# Reading a minibinder interface, substitution by substitution

The target is the NADP-binding domain of a bacterial 6-phosphogluconate dehydrogenase.

Target sequence: MKLGMIGLGRMGGNMAERLISGGHQIVAYDSDDSAVAALAKKGASAAQSLSDVISQLDAPRTVWVMVPAGEITENTLNDLIEILDAGDTLIDGGNSNYKQSIRRAEVHIKMV

Starting 63-residue minibinder: NNVIEMYTLEDLAEEFGFEAEGFEELHRKWRNGELIAEEDEEAFAEILVPLAERAMEELAKRR

Computed backbone of the complex, before any changes:
């Protein structure tokens, strides 16, 4: 299976590495270029931006954000909402306050 | 339609009936910036991978 991974810190990087070892394809992005390069050496497809992650995935997409809660997570989620298409799935591993900050009319937040 | 579906990790676990010992505590530590020990990071990663695999399998069935 192929998914986008945003946030390649210790958790996101560890998770991505394990998924690659399990035979999954990972399109990886982080603002830290060295984190992306390290994961690419382990088999990930390197992305240079959030838009590049989207361009390397076929719709319907699954994008997993592994950034700890905070302003960076909120900004990342807001940016992704602007570039993802209907039918795409966005997973927030950080449980940021994005639900309180997001005011886009075209976003459904699953509140299960 | 013109919607993106957004999930938290807890939403995924509940939606797909996923259970793992320690998930809630490790997730709380990580999202609060308190997951420091390497063994905690490894334990959390061991939970997250099956959760991601389950979610991708279930989402593929809906598509």
């Amino acid at each position: 299976m192929k998914l986008g991974m945003i946030g390649l810190g210790r958790m996101g990087g560890n998770m991505a590495e394990r998924l690659i070892s399990g035979g999954h394809q990972i399109v990886a992005y982080d603002s830290d270029d060295s984190a992306v390069a390290a994961l690419a050496k382990k088999g990930a497809s390197a992305a240079q931006s959030l838009s590049d992650v989207i361009s390397q995935l076929d719709a319907p997409r699954t994008v997993w954000v592994m950034v700890p809660a905070g302003e960076i997570t909120e900004n990342t989620l807001n940016d992704l909402i602007e570039i993802l298409d209907a039918g795409d799935t966005l997973i927030d591993g950080g449980n940021s306050n994005y639900k309180q900050s997001i005011r886009r009319a075209e976003v459904h937040i699953k509140m299960v | 339609n013109n919607v993106i579906e957004m999930y938290t990790l807890e939403d995924l676990a509940e939606e797909f009936g996923f259970e793992a010992e320690g998930f809630e505590e490790l997730h709380r530590k990580w999202r609060n910036g308190e997951l420091i020990a390497e063994e905690d990071e490894e334990a959390f990663a061991e939970i997250l991978v099956p959760l991601a695999e389950r979610a991708m399998e279930e989402l593929a069935k809906r598509r």

The site spans an exposed target strand around L90, a hydrophobic surface around W64, and a helix carrying R10, M11, R18 and L19. The binder meets it with one strand and three helices. All structures and binding changes here are computed, not observed. Each mutant alters the binder and is compared with the parent, the best design so far.

## 1. V49L

Binder V49, in the third helix, rests against target R18 and L19. Does V49L change the binder's grip? Yes, the predicted hold weakens. Leucine keeps the same partners, so its extra length may simply fit less well.

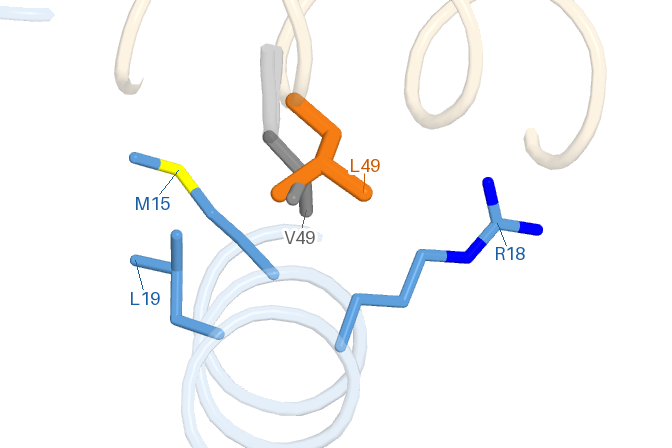
V49L beside target M15, R18 and L19, with the old side chain gray, the new one orange and target residues blue. Only one of the repeated predictions is pictured each time, with dashes for its possible hydrogen bonds; the description keeps to bonds found in a majority of the models.

## 2. E46D

Binder E46, on the same helix, only grazes target R18. With E46D, does binding rise, fall or stay put? It is predicted to rise. Aspartate forms a salt bridge with R18, probably because the shorter side chain positions its charge better. This mutant becomes the parent.

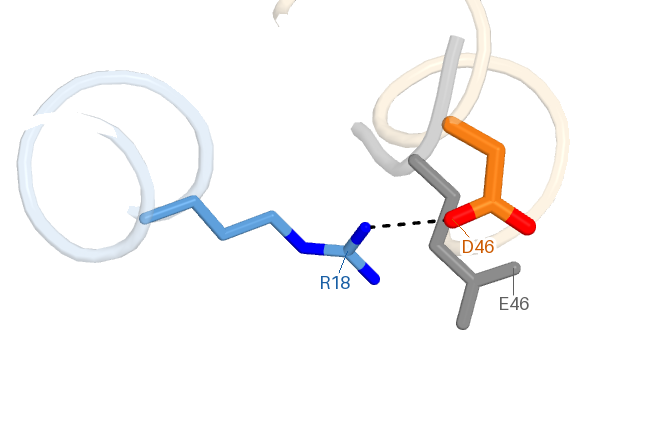
E46D with target R18.

## 3. M6Y

M6, on the binder's strand, touches target I81 and L90. Does M6Y damage the interface? No, predicted binding holds, and the parent stays. Tyrosine hydrogen-bonds to target D92 and reaches Y98 and K99 but leaves I81; gains and losses may cancel.

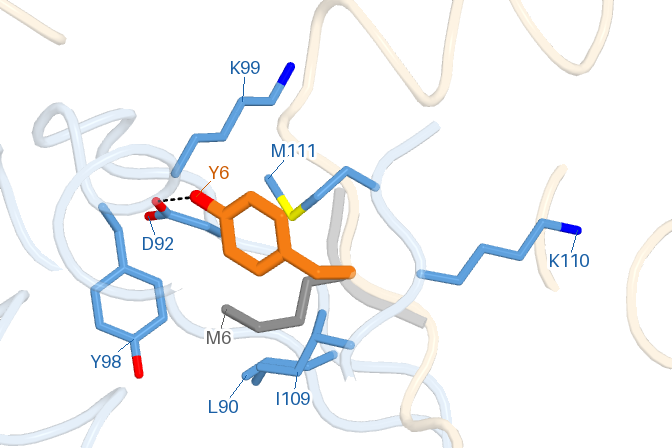
M6Y among target L90, D92, Y98, K99 and I109.

## 4. L9M

Binder L9, in the first helix, sits against target W64 and G93. If we introduce L9M, does binding drop? No, the prediction is steady, so we keep the parent. Methionine retains both partners and adds target M66, apparently an equivalent hydrophobic filler.

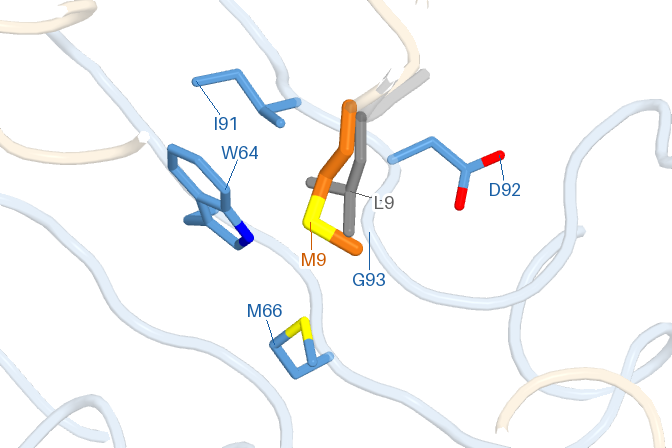
L9M near target W64, M66 and G93.

## 5. A52I

Binder A52, in the third helix, faces target L19 and W64. Does A52I hold on any differently? Yes, it loses grip in the model. Isoleucine reaches no new partner, suggesting that its branched bulk crowds a space alanine already fills.

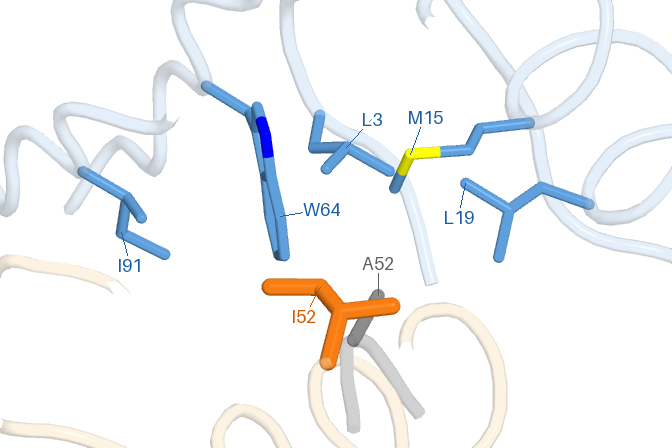
A52I facing target L19 and W64.

## 6. F44W/E53F

In the binder's third helix, F44 touches target M11, and E53 hydrogen-bonds to target H24. Is F44W/E53F stronger, weaker or unchanged? Weaker, by prediction. Tryptophan stays on M11, while phenylalanine trades the hydrogen bond for contact with target L19 and G22. Either substitution could be responsible.

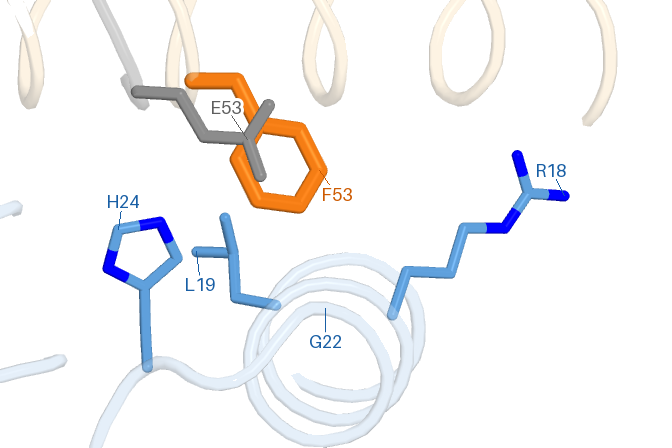
E53F beside target L19, G22 and H24.

## 7. E5Q/L9Y

Binder E5 pairs through its backbone with target D88 and L90, and binder L9 meets target W64 and G93. Does E5Q/L9Y harm the interface? Yes, predicted binding suffers greatly. Glutamine preserves the pairing, but tyrosine leaves W64 and merely brushes target D92 and N95. That lost packing is the likelier cause, though it is not isolated.

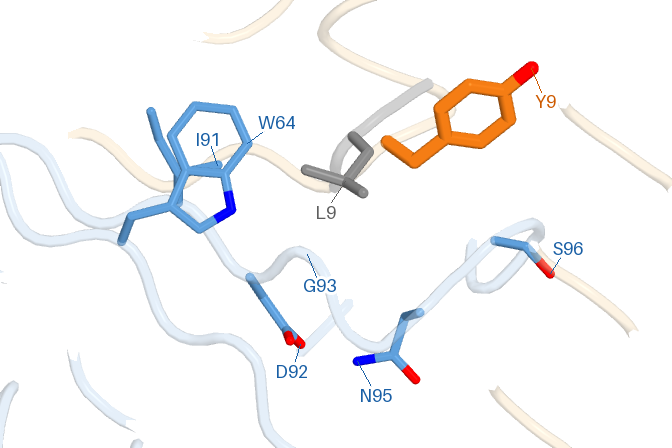
L9Y with target W64, D92, G93 and N95.

## 8. E42D/L51M/E53I

Along the binder's third helix, E42 bonds with target N14 and R18, L51 touches target W64, and E53 bonds with target H24. Does E42D/L51M/E53I lower binding? Yes, the model has it dropping. Aspartate keeps its bonds, methionine finds no lasting partner, and isoleucine touches H24 without a hydrogen bond. Either loss could matter.

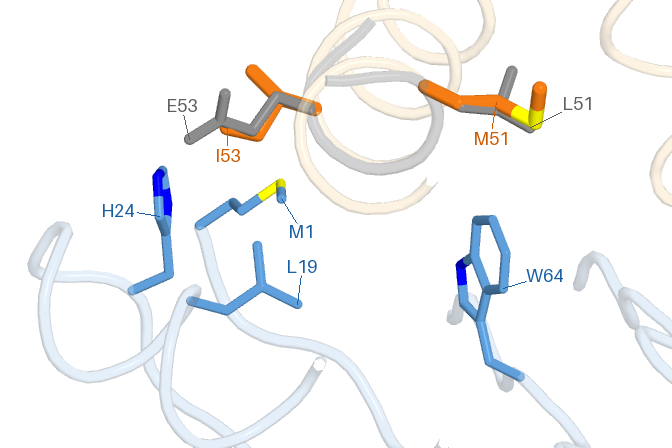
E53I and L51M with target M1, L19, H24 and W64.

## 9. R63M

R63, the binder's last residue, hydrogen-bonds to target T89 and the backbone of P60 and R61. Does R63M alter the hold? Yes, it is expected to loosen. Methionine only leans on P60, probably leaving this end poorly anchored without arginine's hydrogen-bond donors.

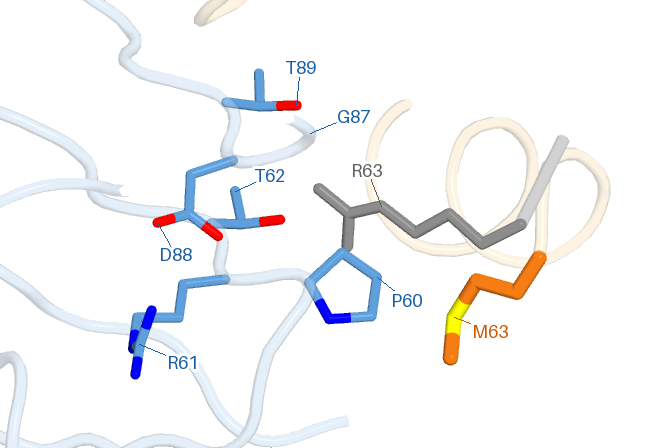
R63M near target P60, R61 and T89.

## 10. F44N/A52L

Binder F44 covers target M11, and binder A52 faces target L19 and W64. Where does F44N/A52L take binding: up, down or nowhere? Far down, in the prediction. Asparagine still meets M11, and leucine additionally reaches target L3. A smaller, polar cover and crowding at position 52 may both contribute.

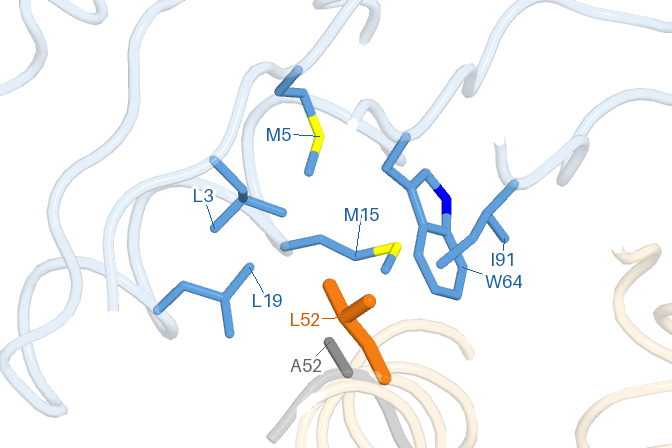
A52L among target L3, L19 and W64.

## 11. I36H

I36, in a binder loop, hardly reaches target R10. Does I36H hurt the interface? No, computed binding is about the same, and the parent remains. Histidine is equally peripheral, so this side chain probably contributes little.

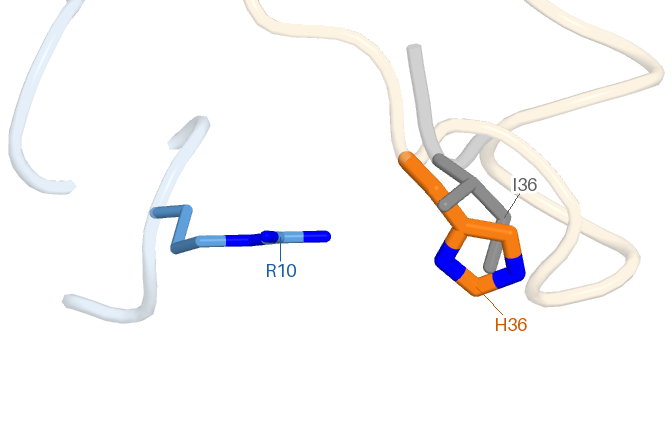
I36H near target R10.

## 12. R31E/A52P/E53M

R31, in the binder's second helix, lies against target G94 and N95; binder A52 meets target L19 and W64, and binder E53 bonds with target H24. Does R31E/A52P/E53M reduce binding? Yes, the predicted fall is large. Glutamate leaves N95, proline leaves L19, and methionine cannot keep the hydrogen bond. Proline may also distort the helix, but these effects cannot be separated.

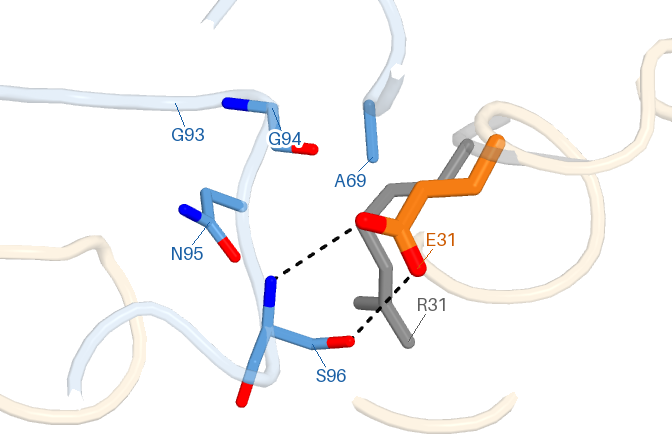
R31E beside target A69, G94 and N95.

## 13. F44L

Binder F44 lies over target M11. Does F44L grip differently? Yes, less well in the model. Leucine still touches M11, while binder L51 loses target W64. The phenyl ring may supply a shape that supports the surrounding packing.

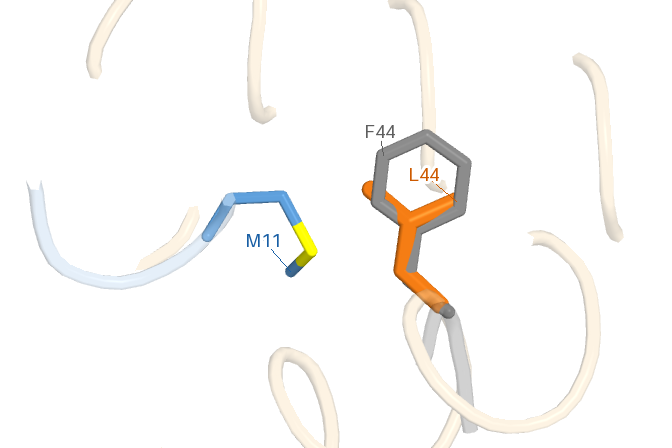
F44L against target M11.

## 14. E5Q/E41R

Binder E5 pairs with the target strand, and E41, in the third helix, forms a salt bridge with target R10. Does E5Q/E41R increase, decrease or preserve binding? A decrease is predicted. The pairing survives, but arginine now puts positive charge beside R10. Repulsion is plausible, although E5Q is not tested alone.

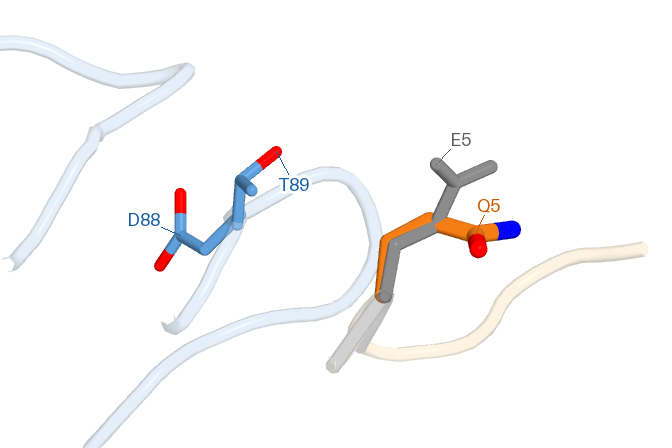
E5Q beside target D88 and T89.

## 15. V3Y/M6Y

On the binder's strand, V3 pairs with target G87 and touches I109, while M6 touches target I81 and L90. Does V3Y/M6Y damage the interface? No, predicted binding improves, and this becomes the parent. Y3 spreads over target H108 through K110, Y6 hydrogen-bonds to target D92, and binder D11 gains a salt bridge with target K99. Since M6Y alone changes little, the benefit probably comes from Y3, by itself or together with Y6.

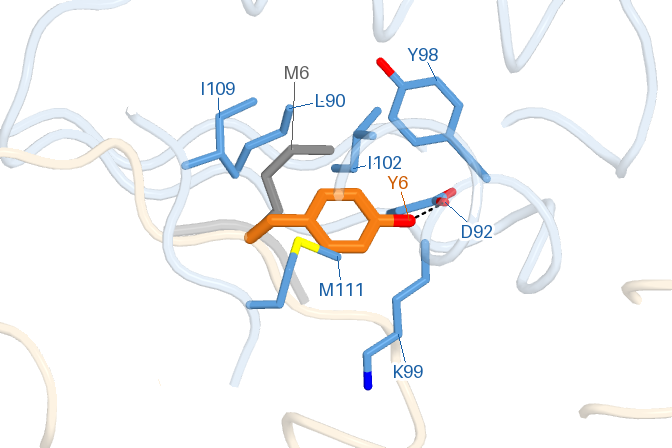
M6Y among target L90, D92, Y98, K99 and I102.

## 16. N2D/D11S/E19K

Binder N2 skims target A86 and H108, first-helix D11 has its salt bridge with target K99, and loop residue E19 has no lasting target partner. Does N2D/D11S/E19K bring binding down? No, it is predicted to go up, and all three substitutions are kept. Aspartate still skims A86, serine gives up the salt bridge and grazes target N97, and lysine remains unengaged. These contacts do not explain the gain.

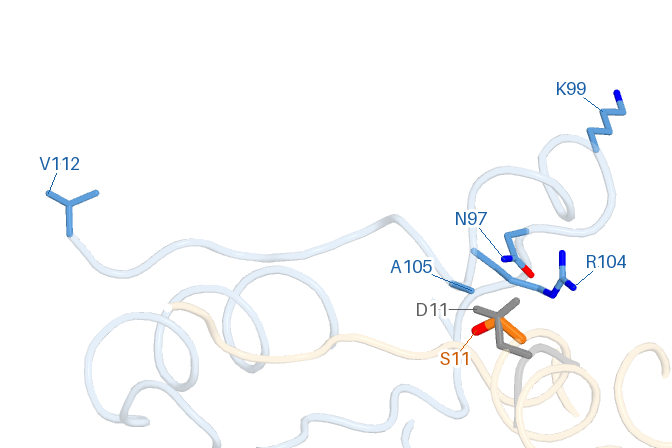
D11S near target N97 and K99.

## What does this target want?

The best design combines N2D/V3Y/M6Y/D11S/E19K/E46D. Its interface is modelled with confidence, and its predicted binding is far better than the starting design's.

Final sequence: NDYIEYYTLESLAEEFGFKAEGFEELHRKWRNGELIAEEDEEAFADILVPLAERAMEELAKRR

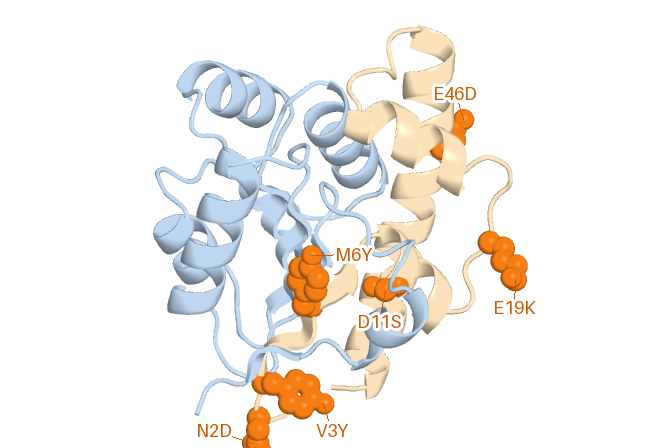
The final complex, with the target pale blue, the binder pale orange and side chains changed from the start as orange spheres.

The predictions favor a binder strand paired with target G87, D88, L90 and D92, carrying tyrosines at positions 3 and 6. Over the hydrophobic surface they favor fit above bulk: leucine or methionine at binder position 9, phenylalanine at 44, valine at 49 and alanine at 52. Binder W30 also makes broad contact around target M66 through P68, though it is never varied.

Around that core, the predictions favor acidic side chains facing target R10 and R18, especially aspartate at binder position 46, and arginine at 63 to bond with the target backbone. Keeping binder E41, L51 and E53 looks prudent, though their replacements appear only in combinations.

They argue against enlarging binder positions 49 and 52, shrinking 44 or removing the hydrogen-bond donors at 63. More tentatively, they discourage tyrosine at 9, proline in the third helix and positive charge next to target R10.